The starting design is a 92-residue minibinder directed at a TIGR04255 family protein from Burkholderiaceae. All structures and outcomes described here are computational predictions, and none has been tested experimentally.

Target sequence: MKLPKRLTSEPVLEAIFEIRFRARTPVASILPGVLFTKLKAERVEQLPAANLPELSRQADPIFRVLAVQKVHWDTFFILIGDESLAIGCKLPYPGWTKFGAAIGDVLTAVADTNLIEAVSRYSIKYINLLETDNSADALSKLNLEIKVGDGSQENINFQLRVELAHNKFISVVHAIASANAQLADTSISKSGTIIDIDTIFNCESEIPFGEFLAQSSDLAKEIHEANKTLFFQCLKSKTIESLGAEYE

Starting design: MKKEDYIKVGVAADGVPDEIIELALEAAVKKGEVLIALLAPYTLAENSIVNEAPKDEPLPLYAGYILVRDKNGKEKAHLFLLTPKGAKEVKR

Modelled complex:
């Protein structure tokens, strides 16, 4: 399957790259200030998890990966938990070239602190919305067949979650035939078919951070291509064309 | 039961209506003793810029991470999606 280089009708509502790691100390009180200065960011925002005392956040691994601080930088935002770091795109989605470069810049700035020892997980998540007035059958747009009873169905309202192993990754796919989506901190709502794909690599052995950084451009490109491939495999050819696919 | 009847260790729930906090705690107490509760607007808790739901369902406006100690003394955090209609436990 030949993948488009770009889409003139951009369906991306969310794009976020995340690492989870082991560190010398919980980093959430330190990294926001460092990143603010090194990247010349616009501001730092405290998130609700910051209202838990640091010792309470150590009580369960899930609290250590929740974002505590958010750094606003250019067309991106950076989410920082005690054992997690994520880089996300503000809308409109700037494209992989800029997003991939931003990931590299953030990881380099973090590496200079020598706080992160090893990476245990990295992932990339895309939420795409295929806009529609809901009069069209979502299955007619997707490479998805659903059978209930005596055969394939069309014009059905569905919501599904599947975990797919592909290459070295596991992707969590959420597909919603007819959804409402509201953009955070806005009154903007959109309606249509949601394809939400979170592509994950769980490291069997932790990757020392210096080693991770040295190959991070290739690792980020690889996981992005896996996510992108799966997304387009979910679409029929006519749907890809309707998004204004350009192959170069 | 009210929020103050459940709180043993701590609750962080800025921006969450009391009715939603109570729904979350009622769901969590069925699993055991509530130790810590973090509740927040959905996008802030889920590291997301988008709320989404099927067209005929309410948007998940809030989320909760609630640490519970079960009858065997095992501690586990549970994730809930929260609407005025109720709490739904989800797998992360």
């Amino acid at each position: 399957m030949k993948l488009p280089k770009r889409l003139t009708s951009e369906p991306v509502l969310e794009a976020i790259f995340e690492i989870r790691f082991r560190a010398r100390t919980p980093v959430a009180s330190i990294l926001p200030g460092v990143l603010f200065t090194k990247l010349k960011a616009e501001r730092v925002e405290q998130l609700p998890a910051a209202n838990l005392p640091e010792l309470s956040r150590q009580a369960d691994p899930i609290f250590r990966v929740l974002a505590v601080q958010k750094v606003h930088w250019d067309t991106f935002f950076i989410l920082i938990g005690d054992e997690s770091l994520a880089i996300g795109c503000k809308l409109p989605y700037p494209g992989w070239t800029k997003f991939g470069a931003a990931i590299g810049d953030v990881l380099t700035a973090v590496a200079d602190t020598n706080l992160i020892e090893a990476v245990s997980r990295y992932s990339i998540k895309y939420i795409n919305l295929l806009e529609t007035d809901n009069s069209a059958d979502a299955l007619s747009k997707l490479n998805l067949e659903i059978k209930v009873g005596d055969g394939s169905q069309e014009n059905i309202n569905f919501q599904l979650r599947v975990e797919l192993a592909h290459n070295k990754f596991i992707s969590v796919v959420h597909a919603i035939a007819s959804a409402n989506a509201q953009l955070a901190d806005t009154s903007i709502s959109k309606s249509g078919t949601i394809i939400d794909i979170d592509t994950i690599f769980n490291c069997e052995s932790e990757i020392p951070f210096g080693e991770f950084l040295a190959q991070s451009s290739d690792l980020a490109k690889e996981i992005h291509e896996a996510n992108k491939t799966l997304f387009f495999q979910c679409l029929k050819s006519k749907t890809i064309e309707s998004l204004g696919a350009e192959y170069e | 039961m009210k929020k103050e009847d459940y709180i043993k260790v701590g609750v962080a729930a800025d921006g969450v209506p009391d009715e939603i906090i109570e729904l979350a705690l009622e769901a969590a107490v069925k699993k055991g003793e509530v130790l810590i509760a973090l509740l927040a607007p959905y996008t802030l808790a889920e590291n997301s810029i988008v709320n989404e739901a099927p067209k005929d369902e309410p948007l998940p406006l809030y989320a909760g991470y609630i640490l519970v100690r079960d009858k065997n003394g095992k501690e586990k955090a549970h994730l809930f999606l929260l609407t005025p209609k109720g709490a739904k436990e989800v797998k992360r």

The binder's third strand lies along a target strand, with binder N51, A53 and K55 pairing through the backbone with target Q182, N180 and S178. The preceding loop reaches target E14, while the binder's other strands cover a helical region that includes target P48, L52, I62 and F63. Every substitution below is in the binder, and each round is compared with the parent, the best design up to that point.

Round 1 combines I36Y, S48H and A77Y. In the parent, I36 rests on target L52, S56 and F63, S48 hydrogen-bonds to target E14, and A77 meets target D60 and I62. Engineered into the parent, the substitutions greatly loosen predicted binding. The variant cannot be placed reliably on the target, possibly because three aromatic rings crowd sites occupied by smaller side chains.

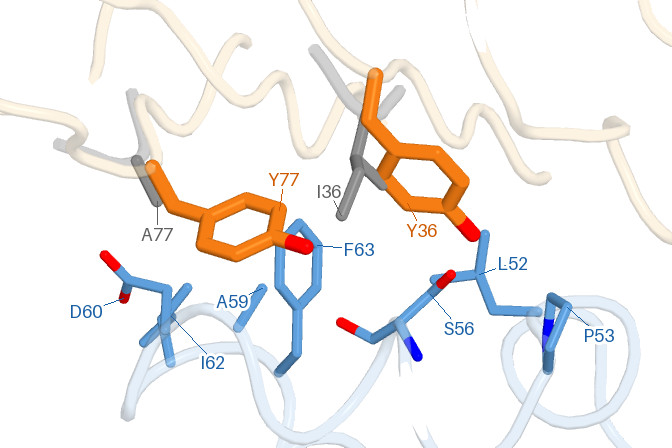
A77Y and I36Y overlaid on the parent pose near target L52, D60 and F63, with old side chains in gray, new ones in orange and target residues in blue. In every panel, a dashed line is a polar contact in that particular model; some don't hold up in repeat predictions, and the text doesn't count them.

Round 2 introduces T43E, N47E and K55Y. T43 touches target A184, N47 touches target L79, and K55 pairs with target S178. This variant is predicted to bind far worse and has no dependable pose. Placing two carboxylates against nonpolar residues may be costly.

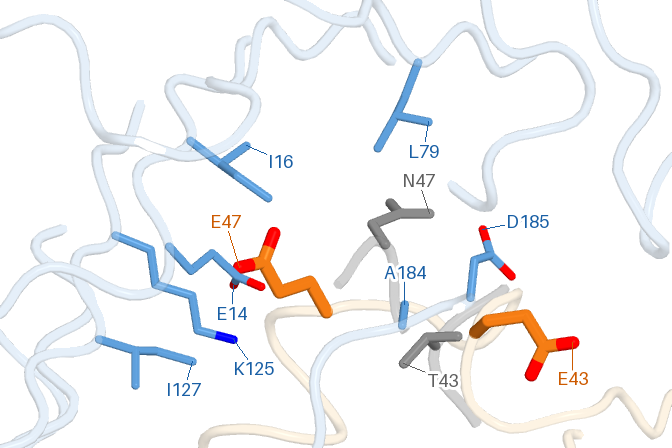
N47E and T43E overlaid on the parent pose near target E14, L79 and A184.

Round 3 tests A37E, E52Y and K55F. A37 grazes target L52, E52 lies near the like-charged target D196, and K55 sits against target S178. The set probably impairs binding severely. No trustworthy complex emerges, so the loss cannot be traced to any one position.

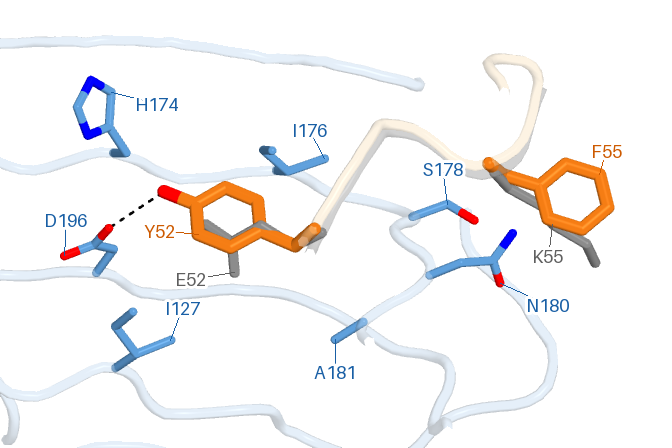
E52Y and K55F beside target I127, I176, S178 and D196.

Round 4 makes I36F, N47R and Y65L. The original side chains contact target L52, S56 and F63 (I36), L79 (N47), and I62, F63 and L66 (Y65). With these substitutions, the binder's modelled hold loosens sharply. The pose is uncertain, and either the ring at 36 or the long, charged arginine could be hard to accommodate.

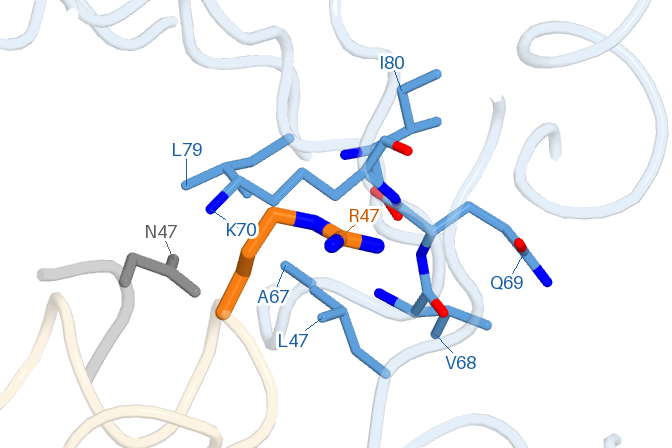
N47R overlaid on the parent pose near target A67, K70 and L79.

Round 5 pairs N47I, at the contact with target L79, with K55H, at the end of the strand pairing beside target S178. The predicted effect on binding is strongly unfavorable, with no reliable placement. Acidic, basic and nonpolar replacements of N47 have all accompanied losses, as have three ring-bearing replacements of K55, although none is tested alone.

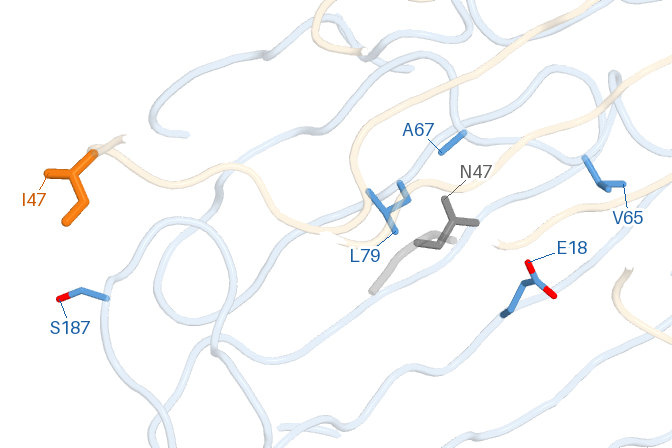
N47I overlaid on the parent pose near target V65, A67 and L79.

Round 6 combines A12I and L67N. A12 lies against target N51 and L52, and L67 against target D60 and F63. Built into the parent, the pair markedly weakens predicted binding and leaves the pose unresolved. Isoleucine may be too bulky for the alanine site, and asparagine offers F63 less nonpolar surface.

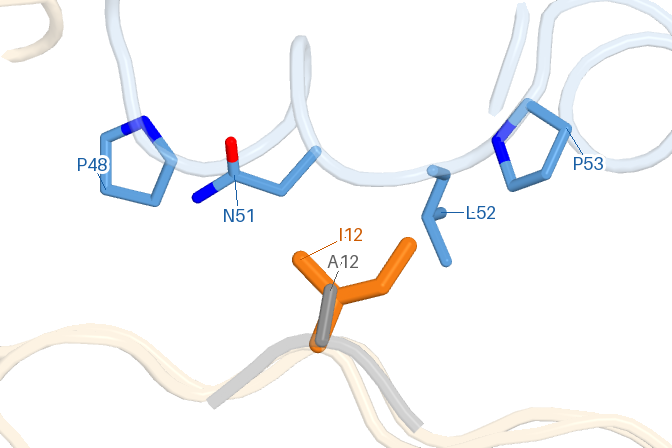
A12I overlaid on the parent pose near target P48, N51 and L52.

Round 7 introduces E57Q, L67D and R92Q. E57 brushes target Q159, L67 contacts target D60 and F63, and R92 is near the like-charged target R20. The variant is expected to bind much worse, and no credible pose is found. An aspartate at 67 would plausibly repel D60 while giving up the packing on F63.

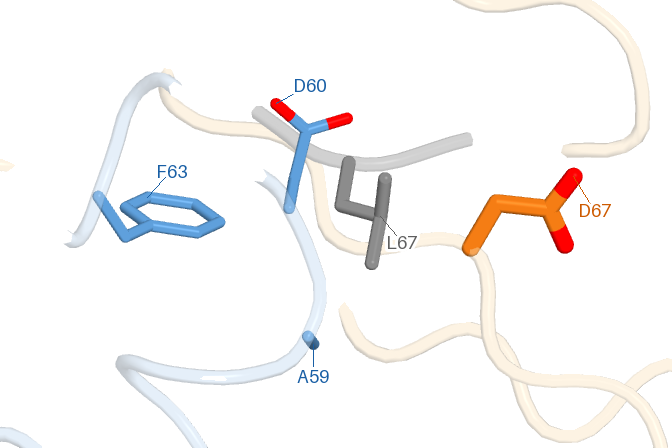
L67D overlaid on the parent pose near target A59, D60 and F63.

Round 8 tests T43L, E57M and Y65F. T43 meets target A184, E57 only skims target Q159, and Y65 covers target I62, F63 and L66. These substitutions probably impair binding greatly. With no reliable complex to inspect, the cause is unclear, but the added hydrophobicity brings no benefit here. The starting design remains the parent.

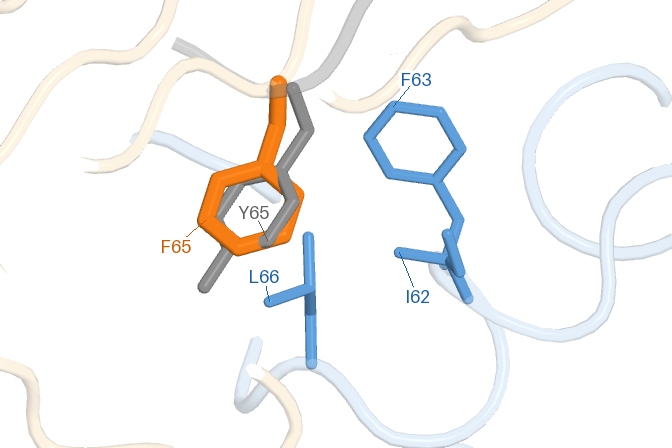
Y65F beside target I62, F63 and L66.

Round 9 makes D14E, I36Q and E52Y. D14 hydrogen-bonds to target N51, I36 contacts target L52, S56 and F63, and E52 sits near target D196. With this set, the predicted hold tightens, and the variant becomes the parent. Binder E14 keeps the bond to N51, and Q36 gains one to the backbone of target S56. Y52 lies across target I127, I176, A181 and I194 and hydrogen-bonds to D196. Tyrosine seems well suited here, since it removes a charge repulsion, covers a nonpolar patch and offers the carboxylate a hydroxyl. Its presence in round 3 suggests that A37E or K55F caused that loss.

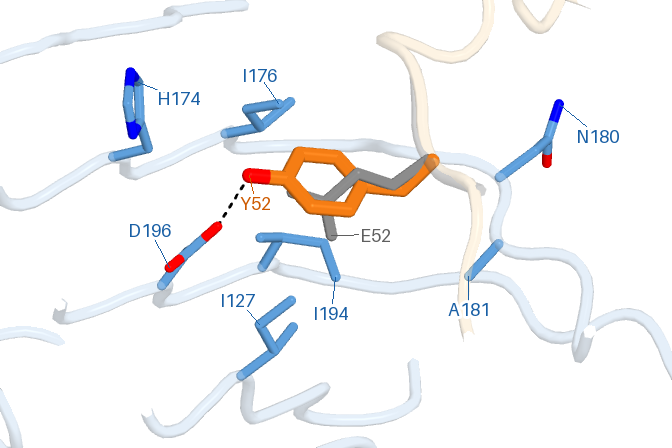
E52Y beside target I127, I176, I194 and D196.

Round 10 combines L44N, S48N and Y52E. L44 rests on target P48, S48 bonds to target E14, and Y52 occupies the patch beside target D196. The computed verdict is strongly unfavorable, and the pose is no longer dependable. Restoring the glutamate probably uncovers the patch and revives the repulsion, though the two asparagines may also contribute.

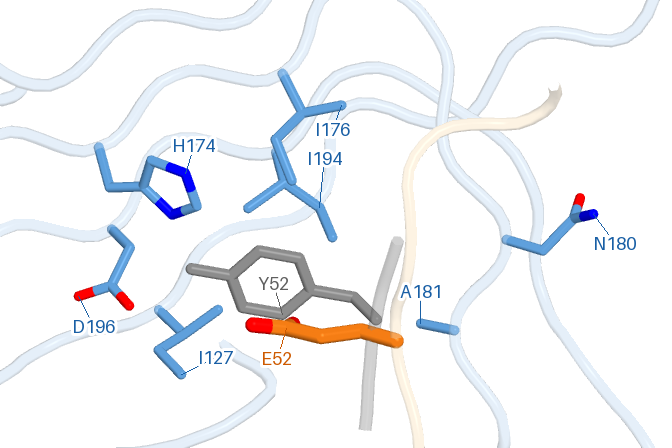
Y52E beside target I127, I176, I194 and D196.

Round 11 introduces E14D, L23M and Q36I. Binder E14 bonds to target N51, L23 has no persistent target contact, and Q36 meets target S56 and F63. Placed in the parent, the substitutions roughly preserve predicted binding and are not carried forward. D14 still bonds to N51, I36 packs against target L52, S56 and F63, and binder A77 loses its backbone bond to target D60. Because undoing two of the round 9 substitutions changes little, E52Y is the likely source of that gain.

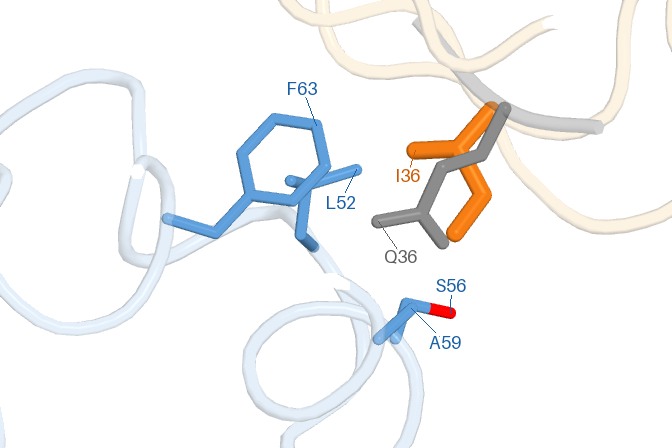
Q36I beside target L52, S56 and F63.

Round 12 tests Y65N, N72D and A77V. Y65 covers target I62, F63 and L66, N72 makes no lasting contact, and A77 touches target D60, I62 and F63, with a backbone bond to D60. The variant is predicted to bind better and becomes the parent. N65 retains only the contact with L66, and D72 stays off the interface. V77 keeps the packing without the hydrogen bond, and binder R92 now reaches target I62. Valine may fill the space beside I62 and F63 better once the tyrosine is gone, but the individual contributions are not separated.

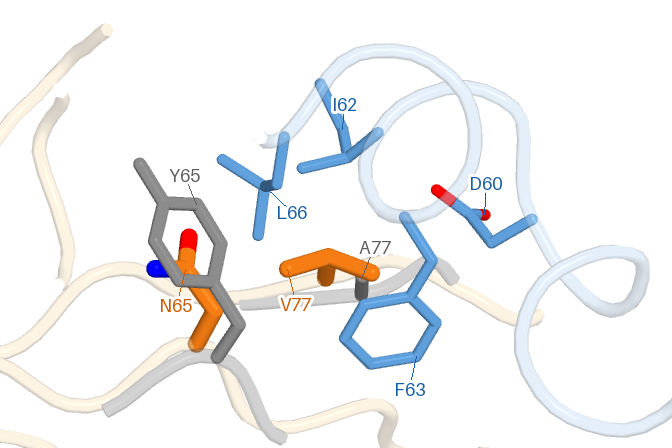
A77V and Y65N beside target D60, I62, F63 and L66.

Round 13 makes A12Q, L38E and T43Y. A12 contacts target N51 and L52, L38 contacts target P48, A49 and L52, and T43 touches target A184. The set probably impairs binding severely. Q12 has no steady contact, E38 lies against N51 and L52, and Y43 remains on A184. Binder Q36 leaves target S56 and F63 for the backbone of target N51, and binder E14 loses its bond to that residue. A charge on this nonpolar face, together with a larger residue at 12, may displace the helical region.

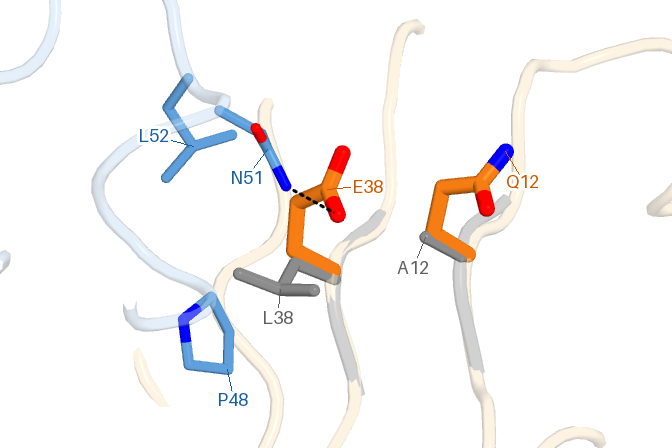
L38E and A12Q near target P48, N51 and L52, with the parent overlaid on the variant's pose.

Round 14 pairs Y42K with G64A, at positions where neither residue steadily touches the target. With the pair, the modelled hold tightens, and the variant becomes the parent. Neither new side chain makes a steady contact either, but binder L44 gains target L47, and binder N47 moves from target L79 to L66. The effect is probably indirect, perhaps because alanine stiffens the fourth strand.

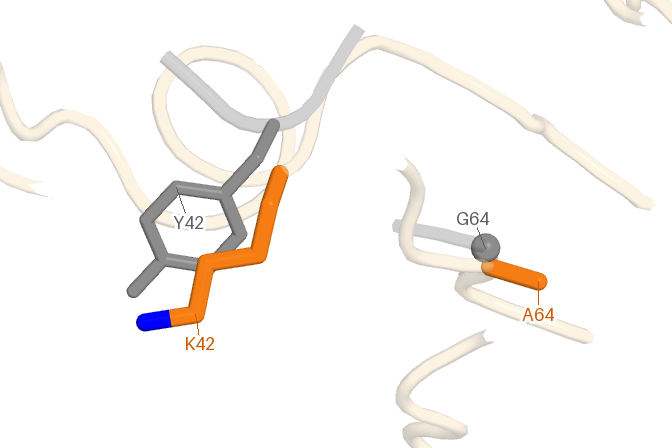
Y42K and G64A, with no target residue close enough to be drawn.

Round 15 combines A40R, L44I and L67I. A40 touches target P48, L44 touches target L47 and P48, and L67 meets target D60 and F63. The predicted effect is strongly unfavorable. R40 and I44 keep the same partners, but I67 loses D60. Binder A12 parts from target L52, binder E14 loses its bond to target N51, and Q36 switches from the backbone of target S56 to its side chain. The bulky arginine or the branching of the isoleucines may disturb a close fit.

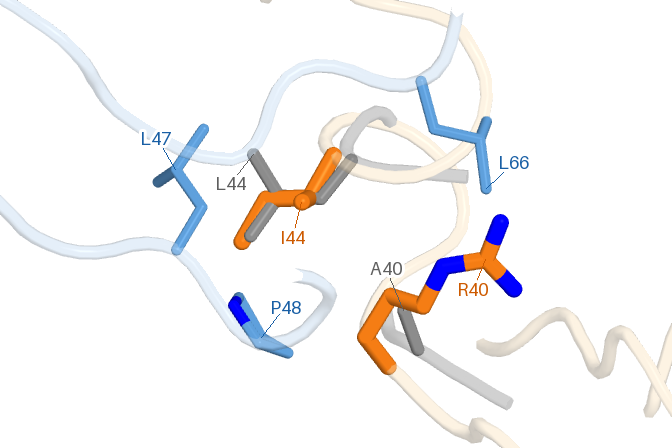
L44I and A40R beside target L47, P48 and L66.

Round 16 introduces I49V and R92H. I49 packs against target E14 and F77 and makes backbone bonds to target E14 and A184. R92 touches target I62 and bonds through its backbone to target R161. Engineered into the parent, the pair leaves predicted binding about the same and is not kept. V49 reproduces the isoleucine's contacts, while H92 retains only I62. Position 49 probably tolerates the trim because its hydrogen bonds use the main chain.

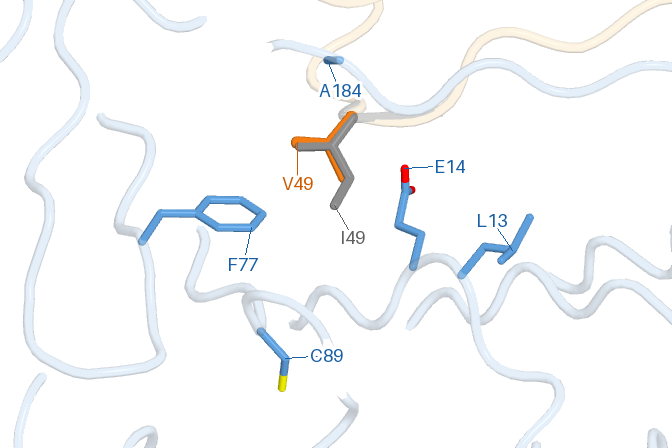
I49V beside target L13, E14, F77 and A184.

Round 17 tests T43S, A53L and P54G. T43 contacts target A184, A53 pairs with target N180, and P54 rests on target I176. The variant is expected to bind worse and is set aside. L53 keeps the backbone pairing but gains no partner, S43 scarcely reaches A184, and G54 only grazes I176 and its neighbors. Lost packing and a more flexible strand are plausible causes.

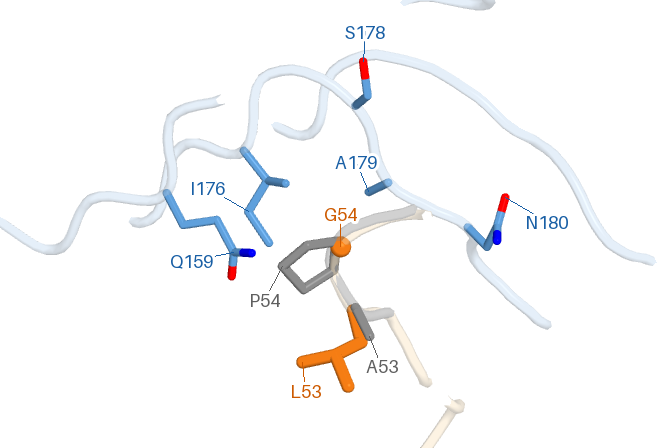
P54G and A53L beside target I176, S178 and N180.

The best design is the round 14 variant, carrying D14E, I36Q, Y42K, E52Y, G64A, Y65N, N72D and A77V. It is predicted to bind far better than the starting design, with a confidently modelled interface.

Final design: MKKEDYIKVGVAAEGVPDEIIELALEAAVKKGEVLQALLAPKTLAENSIVNYAPKDEPLPLYAANILVRDKDGKEKVHLFLLTPKGAKEVKR

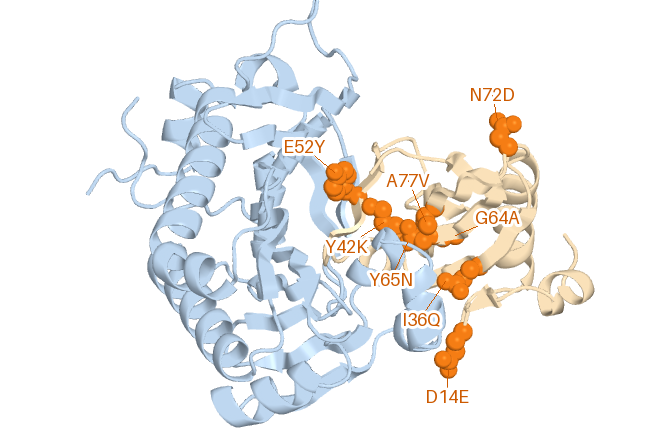
The whole final complex, with the target in pale blue, the binder in pale orange and side chains that differ from the start as orange spheres.

The predictions favor a binder whose residues 49 to 55 pair through the backbone with the target strand from S178 to A184. The best-supported side-chain preference is tyrosine at binder position 52, covering target I127, I176, A181 and I194 and bonding to D196. Nearby, the favored designs keep binder P54 on target I176, S48 bonded to target E14, and isoleucine or valine at 49. In the best design, binder N47 also bonds to the backbone of target V65 and A67.

Against the helical region, the predictions favor compact nonpolar residues: binder A12, L38, A40 and L44 around target P48 and L52, and binder L67 and V77 around target F63. Binder position 36 accepts glutamine or isoleucine, 14 accepts either acidic residue, and 65 needs no aromatic ring. The features to avoid are acidic residues at binder 38, 52 and 67, bulky ones at 12, 40 and 43, rings at 36, 55 and 77, and replacement of N47 or P54. These cautions come from combined substitutions, so each is an inference about its position.